Scientist: The target is a fascin domain-containing protein from Nostocales, possibly a single domain of it: MVFALGVFFTVGVNNAKAISLQGDNGQYLSRIRRGGIDAIEVAKPNLDPPFTSFDLVKLPDGKVALKADNGQYLSRIRRGGIDSIEAAKPQLDPPFTSFNLVKLPNWKVAFKADNGLYLSRIRRGAIDPVEAAKTDIDVFSQFTLDF

The starting minibinder is: MLTENDKLYSEIHNLFIDIALAGNDELYEKARPIYKRYHKRYEDGAEDVVEEYKATVKYLKEMKAKT

A model of the two together, with the target as the first chain:
């Protein structure tokens, strides 16, 4: 068995920073596995690592990516007319894995997806998926970002 | 309506995001505990945060300028 310990100790090349994201209802964004899909939902009343932990990754064009605990990048995925956010890409896949991070004056952020729409909490039945759905930033598309 | 404390806290939050994304891990590790302290004090409703916050903003701006 051969271990590549040098890979684990590459210092100074990692621009990823662990964050949490909290929606307008006080709940945390989490990876939730449903029917073979790793959805991102506003779902946890308390931090529940690793599922509520995301790596914030700086991209060369000034945008960001978000990597979930399963090692997959958050991506816009269009399903049945809905632009869902899923932890679905093992590698960056621009533009679908690229978001414009918008800093707001009330210590919150918004994320604009490649389709020009803001990520938002959307209530669907008893769950709150995150979808690229809002033309303008509203209370449901504002998140509290903490390091 | 944002108070003076809200505006100052928002400024440190936005500065810290910039520091976190700057790619300087040493600066990030130095700034993070300072950010976390002010985040907690702000959440706890501390009323006398203005002078500490102004000093923090000055410090973070100086560190960011070194990048």

Every structure and binding outcome here is computed rather than measured.

What's the verdict on changing the binder's aspartate 25 to leucine? Asp25 forms a salt bridge with target Lys17.

Colleague: Indifferent: predicted binding hardly changes, so Asp25 stays. Leu25 makes no lasting contact, while binder His13 gains a hydrogen bond to the backbone of target Trp107. The salt bridge seems dispensable.

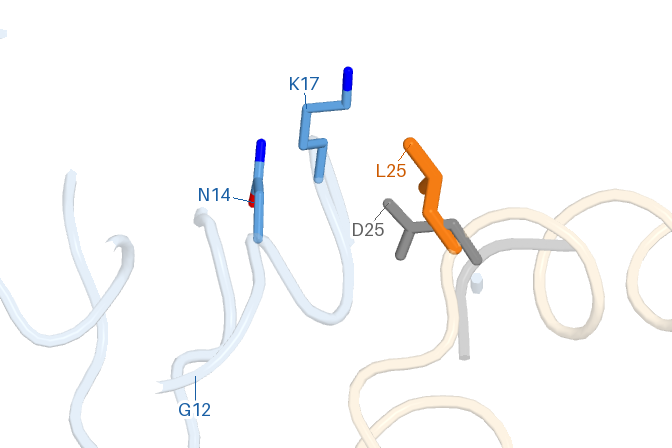
Aspartate 25 to leucine, with the old side chain gray, the new one orange, and target Gly12, Asn14 and Lys17 blue. Here and below, any dashes link polar atoms that lie close in one sampled model; some don't hold up in repeat predictions, and the text doesn't count them.

Scientist: Might aspartate 18 to glutamate, leucine 21 to phenylalanine, tyrosine 28 to arginine and tyrosine 35 to leucine weaken the binder? Asp18 pairs with target Lys103, and Leu21 rests on target Leu56, Lys58 and Val64. Both tyrosines touch target Phe147, with Tyr28 also reaching Lys17 and Tyr35 reaching Asp146.

Colleague: Yes, predicted binding is far weaker. The binder shifts: Glu18 pairs with target Lys58, Phe21 adds target Val57, Arg28 bonds to the target backbone, and Leu35 makes little contact. The new contacts apparently can't make up for the disturbed fit.

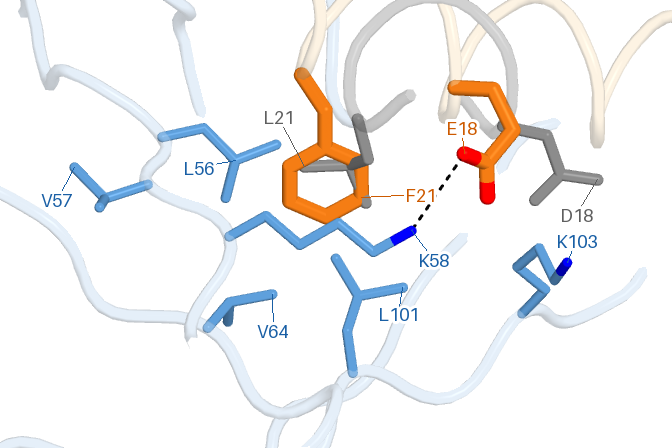
Leucine 21 to phenylalanine and aspartate 18 to glutamate, near target Leu56, Lys58 and Lys103.

Scientist: Should asparagine 14 to aspartate, leucine 21 to phenylalanine, aspartate 25 to glutamate and lysine 36 to tyrosine enhance or reduce affinity? In order, the originals meet target Lys103, the Leu56 patch, Lys17, and Asp146 with Phe147.

Colleague: They're expected to reduce it greatly. Asp14 and Glu25 keep their partners and Phe21 adds target Leu101, but Tyr36 cannot form the salt bridge to Asp146. That loss or the bulk at 21 may contribute.

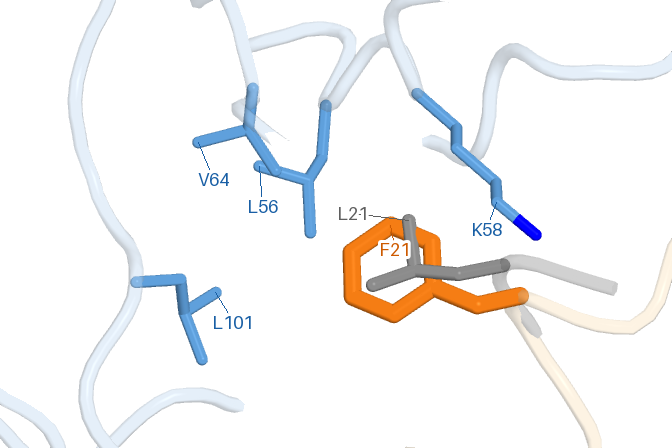
Leucine 21 to phenylalanine, near target Leu56, Lys58, Val64 and Leu101.

Scientist: Does leucine 21 to tryptophan alone, against target Leu56, Lys58 and Val64, leave binding unchanged?

Colleague: No, predicted binding falls sharply. Trp21 touches the same residues, but binder Tyr28 loses target Phe147. The large ring probably fits this patch poorly and disturbs packing nearby.

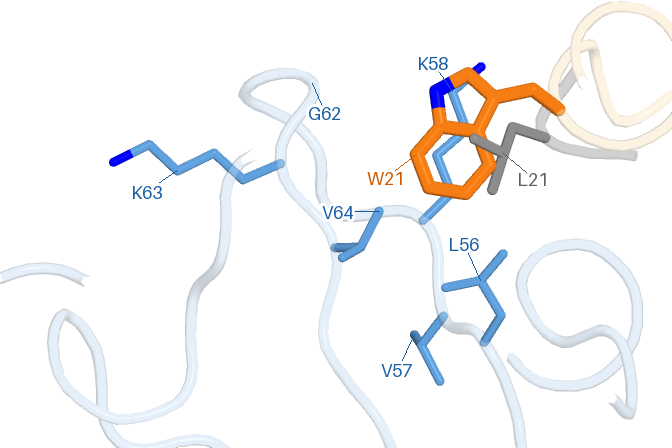
Leucine 21 to tryptophan, near target Leu56, Lys58 and Val64.

Scientist: I'm considering ordering tyrosine 42 to phenylalanine. Tyr42, in the second helix, lies against target Trp107. Is this variant better or worse?

Colleague: Better: predicted binding improves, and it becomes the working design. Phe42 still meets Trp107, binder Leu2 moves there from target Pro105, and binder His13 and Asn14 gain hydrogen bonds to the target backbone. Removing the hydroxyl may let the ring settle better against the tryptophan.

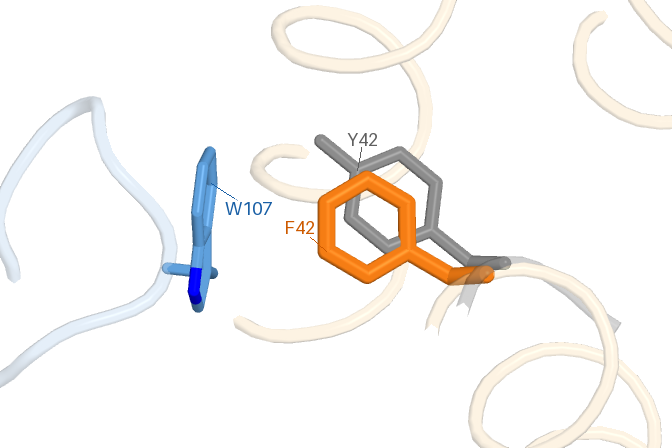
Tyrosine 42 to phenylalanine, beside target Trp107.

Scientist: What's the verdict on leucine 2 to glutamine, aspartate 6 to leucine, histidine 13 to tyrosine and leucine 21 to tryptophan? The first three touch target Trp107, and Leu21 touches target Leu56 and Lys58.

Colleague: Very unfavorable: predicted binding is much weaker, with no reliable placement of the binder. Trp21 is a plausible cause, given its effect alone, but the others may contribute.

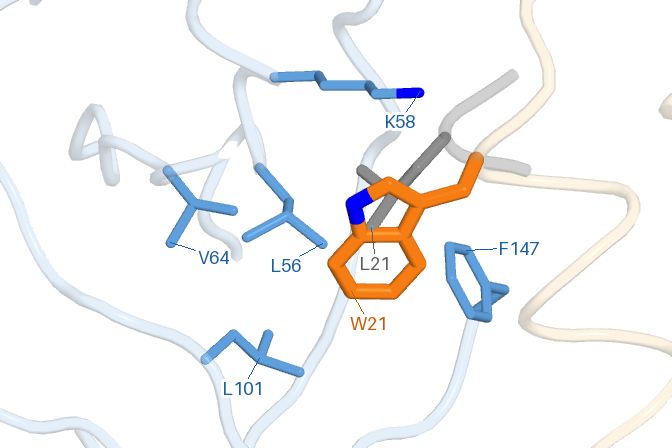
Leucine 21 to tryptophan, near target Leu56, Lys58, Val64 and Leu101.

Scientist: Would phenylalanine 16 to methionine make a weaker binder? Phe16, in the first helix, contacts target Phe147.

Colleague: Not weaker, just about equivalent in the prediction, so the working design stands. Met16 keeps that contact, though hydrogen bonds to the backbone of target Leu104 and Trp107 disappear elsewhere. A flexible hydrophobic chain seems an adequate substitute for the ring.

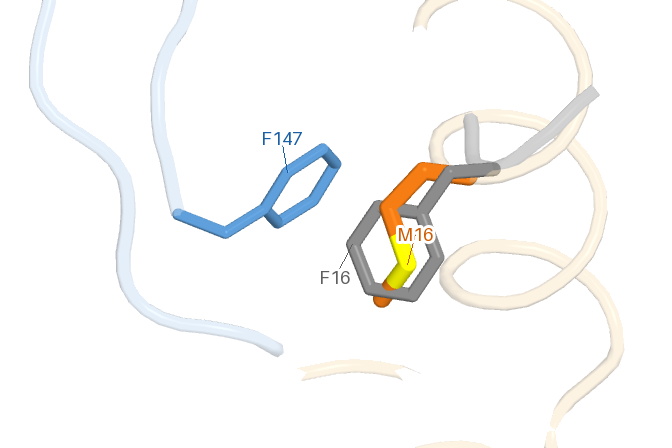
Phenylalanine 16 to methionine, beside target Phe147.

Scientist: Are isoleucine 17 to glutamate, lysine 36 to glutamine and phenylalanine 42 to asparagine expected to enhance or reduce affinity? Ile17 touches target Lys103 and Phe147, Lys36 pairs with target Asp146, and Phe42 meets target Trp107.

Colleague: They're expected to reduce it severely, and no dependable complex emerges. Making hydrophobic contacts polar while removing a salt bridge probably costs too much.

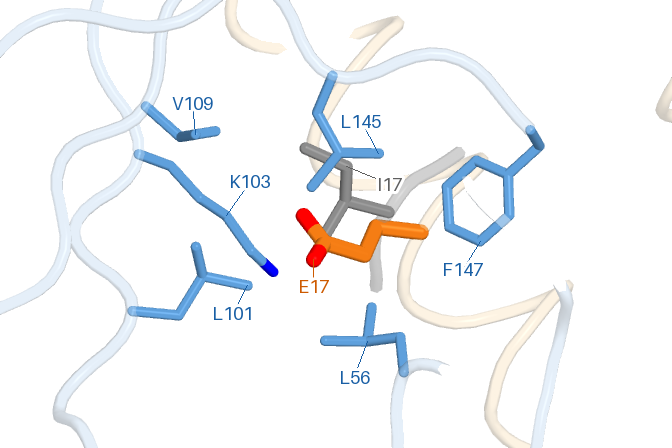
Isoleucine 17 to glutamate, near target Lys103, Leu145 and Phe147.

Scientist: Do aspartate 25 to tryptophan, tyrosine 35 to asparagine and lysine 36 to asparagine leave binding unchanged? Asp25 pairs with target Lys17, and the others hold target Asp146 and Phe147.

Colleague: No, modelled binding goes down. Trp25 lies against Lys17, but both asparagines only graze the target. They seem too short to hold Asp146.

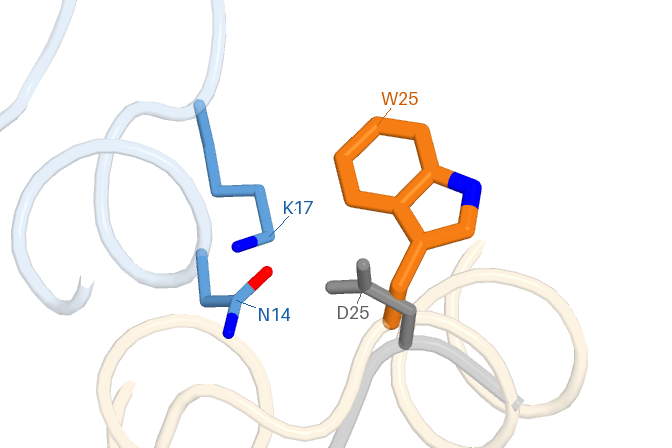
Aspartate 25 to tryptophan, near target Asn14 and Lys17.

Scientist: Suppose I order aspartate 6 to phenylalanine, asparagine 14 to tyrosine, phenylalanine 16 to aspartate and isoleucine 17 to methionine. These first-helix residues span target Trp107, Leu104, Lys103 and Phe147. Better or worse?

Colleague: Far worse by prediction, with the binder's position left uncertain. A charge at 16, beside the nonpolar Phe147 ring, is one possible reason.

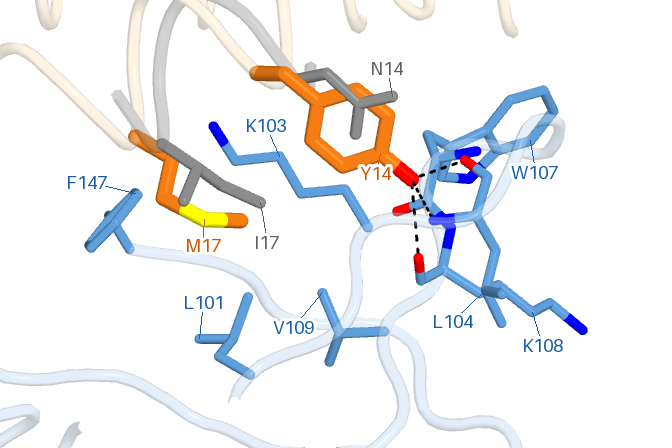
Asparagine 14 to tyrosine and isoleucine 17 to methionine, near target Lys103, Trp107 and Phe147.

Scientist: What's the verdict on aspartate 6 to serine, phenylalanine 16 to arginine and leucine 21 to glutamine? The originals touch target Trp107, Phe147 and the Leu56 patch, respectively.

Colleague: Unfavorable: much weaker predicted binding, and no trustworthy arrangement. Polar side chains at 16 and 21 probably suit those hydrophobic surfaces poorly.

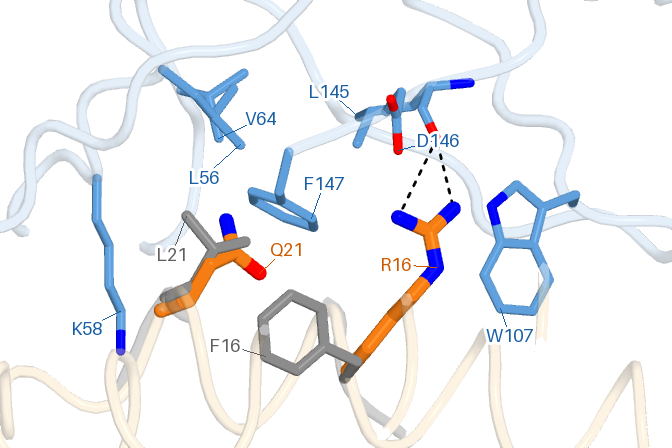
Leucine 21 to glutamine and phenylalanine 16 to arginine, near target Leu56, Lys58 and Phe147.

Scientist: I wonder whether aspartate 6 to glutamate, histidine 13 to serine, asparagine 14 to phenylalanine and arginine 32 to tyrosine weaken binding. Asp6 and His13 touch target Trp107, Asn14 meets target Lys103 and Leu104, and Arg32 bonds to the backbone of target Phe147.

Colleague: Predicted binding is stronger, in fact, and all four enter the working design. Glu6 keeps Trp107, Ser13 only brushes it, Phe14 spreads across target Lys103, Leu104, Trp107 and Lys108, and Tyr32 rests on Phe147. Added aromatic packing may outweigh the lost hydrogen bonds, though no replacement can be credited alone.

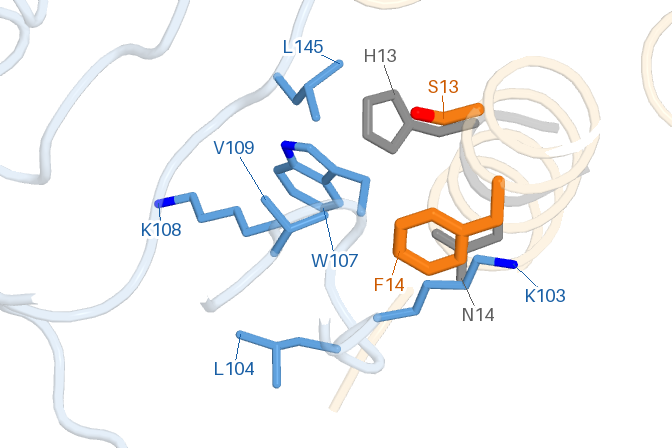
Asparagine 14 to phenylalanine and histidine 13 to serine, near target Lys103, Leu104, Trp107 and Lys108.

Scientist: Should leucine 2 to tyrosine, serine 10 to tryptophan and alanine 20 to aspartate enhance or reduce affinity? Leu2 touches target Asn106, Ser10 bonds to the backbone of target Trp107, and Ala20 meets target Phe147.

Colleague: A large reduction is expected. Tyr2 and Trp10 contact Trp107 and Asp20 meets target Lys17 and Phe147, but the binder shifts, and its Glu6 and Tyr9 leave Trp107. Positions 10 and 20 may need small residues.

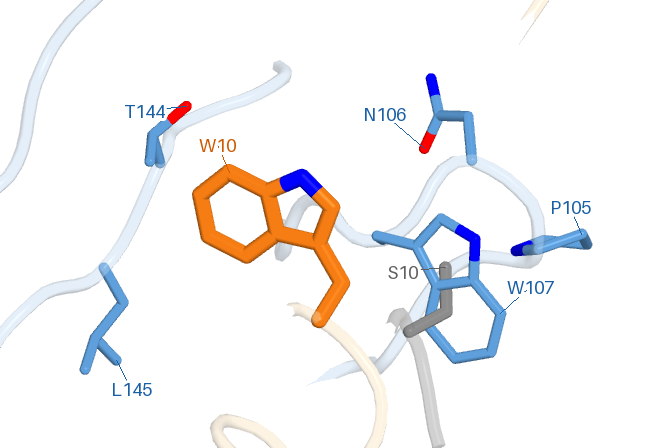
Serine 10 to tryptophan, near target Trp107 and Thr144.

Scientist: Do isoleucine 17 to histidine, leucine 21 to histidine and tyrosine 32 to phenylalanine leave binding unchanged? Ile17 touches target Leu145 and Phe147, Leu21 the Leu56 patch, and Tyr32 Phe147.

Colleague: No, predicted binding drops steeply, and the binder finds no convincing position. Polar histidines at hydrophobic contacts seem likelier causes than the missing hydroxyl.

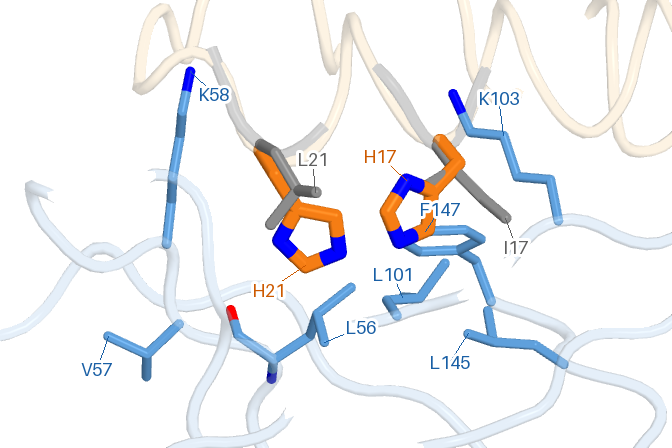
Leucine 21 to histidine and isoleucine 17 to histidine, overlaid on the earlier design's pose near target Leu56, Leu145 and Phe147.

Scientist: Would serine 13 to methionine be a better or worse variant to order? Ser13 scarcely reaches target Trp107.

Colleague: Worse: computed binding drops. Met13 gains contact with target Leu145, so the contacts don't explain the decline.

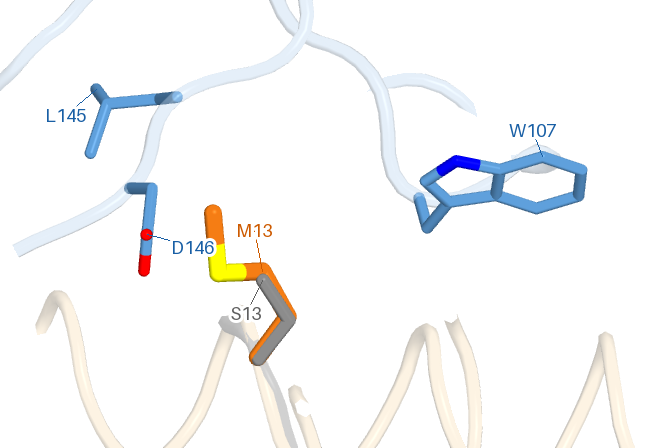
Serine 13 to methionine, near target Trp107, Leu145 and Asp146.

Scientist: What's the verdict on phenylalanine 16 to lysine, leucine 21 to isoleucine, tyrosine 35 to histidine and histidine 39 to asparagine? Leu21 covers the target's Leu56 patch, and the rest surround target Asp146 and Phe147.

Colleague: Unfavorable: far weaker predicted binding. Ile21 misses target Val64, and the other new residues hardly reach the target. Thinner packing in both regions is the likely cost.

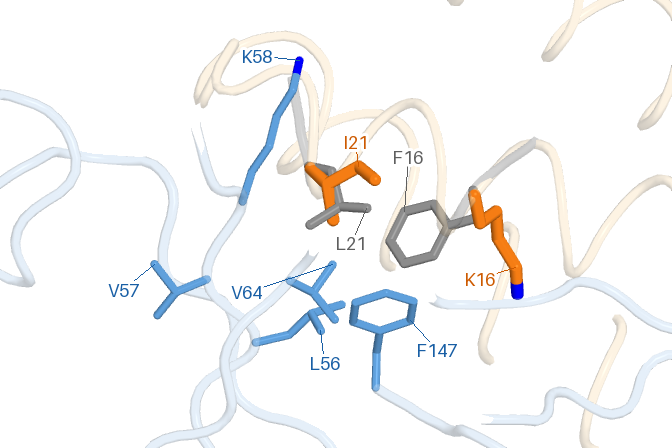
Leucine 21 to isoleucine and phenylalanine 16 to lysine, near target Leu56, Val64 and Phe147.

Scientist: Might phenylalanine 16 to methionine, aspartate 44 to alanine and threonine 56 to alanine weaken the binder? Phe16 touches target Phe147, while Asp44 and Thr56, in the second and third helices, have no persistent target contact.

Colleague: It's predicted to be stronger, in fact, and becomes the working design. Met16 keeps Phe147, neither alanine engages the target, and binder Tyr35 adds packing against target Asp146. Met16 alone was neutral in an earlier design, so helix-favoring alanines may help, but the contacts don't settle it.

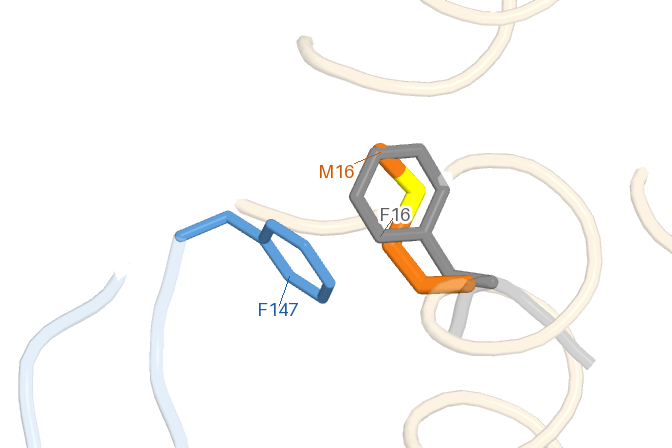
Phenylalanine 16 to methionine, beside target Phe147.

Scientist: Are phenylalanine 14 to methionine, leucine 21 to proline and phenylalanine 42 to histidine expected to enhance or reduce affinity? Phe14 covers target Lys103, Leu104, Trp107 and Lys108, Leu21 the Leu56 patch, and Phe42 Trp107.

Colleague: They're expected to reduce it. Met14 trades target Leu104 for Val109, His42 keeps Trp107, and Pro21 retains only target Lys58. Binder Lys36 also loses its salt bridge. Proline covers less surface and may distort the helix.

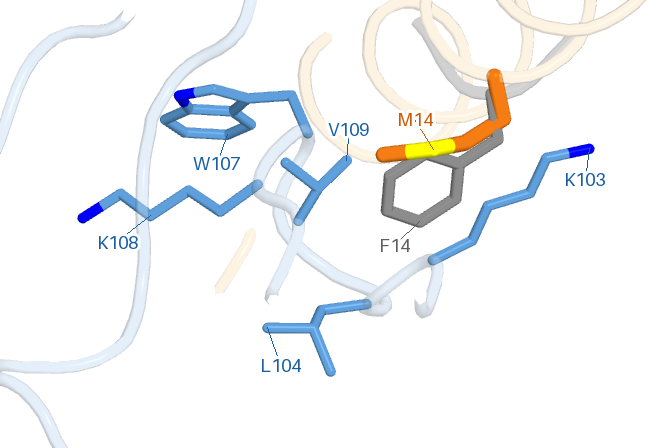
Phenylalanine 14 to methionine, near target Lys103, Trp107, Lys108 and Val109.

Scientist: Which design is best overall?

Colleague: The working design with Glu6, Ser13, Phe14, Met16, Tyr32, Phe42, Ala44 and Ala56, predicted to bind far better than the start: MLTENEKLYSEISFLMIDIALAGNDELYEKAYPIYKRYHKRFEAGAEDVVEEYKAAVKYLKEMKAKT

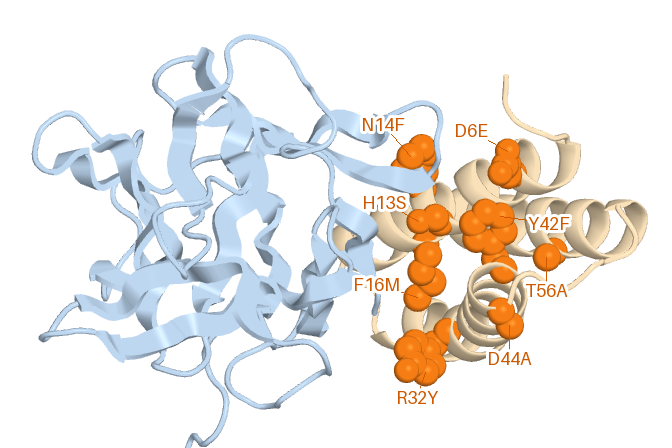
The final complex, with the target pale blue, the binder pale orange, and side chains that differ from the start as orange spheres.

Scientist: So what does this target want from a binder?

Colleague: The predictions favor well-fitted hydrophobic packing in three regions. Around target Trp107, they favor rings at binder positions 9, 14 and 42, with phenylalanine preferred to tyrosine at 42, and small serines at 10 and 13. Around target Phe147, they favor nonpolar binder residues at 16, 17 and 20 and tyrosines at 28, 32 and 35, while binder Tyr35, Lys36 and His39 supply polar partners for target Asp146. On target Leu56, Lys58 and Val64, they favor binder Leu21. Every variant replacing it fares worse, although only tryptophan appears alone.

The binder's Asp18 and Asp25 pair with target lysines, but the Asp25 bridge seems optional. The predictions argue against charged or polar residues at 16, 17 and 21, extra bulk at 21, methionine at 13, and shorter side chains at 35 and 36. Most of those warnings come from combined replacements, so each position's share remains uncertain.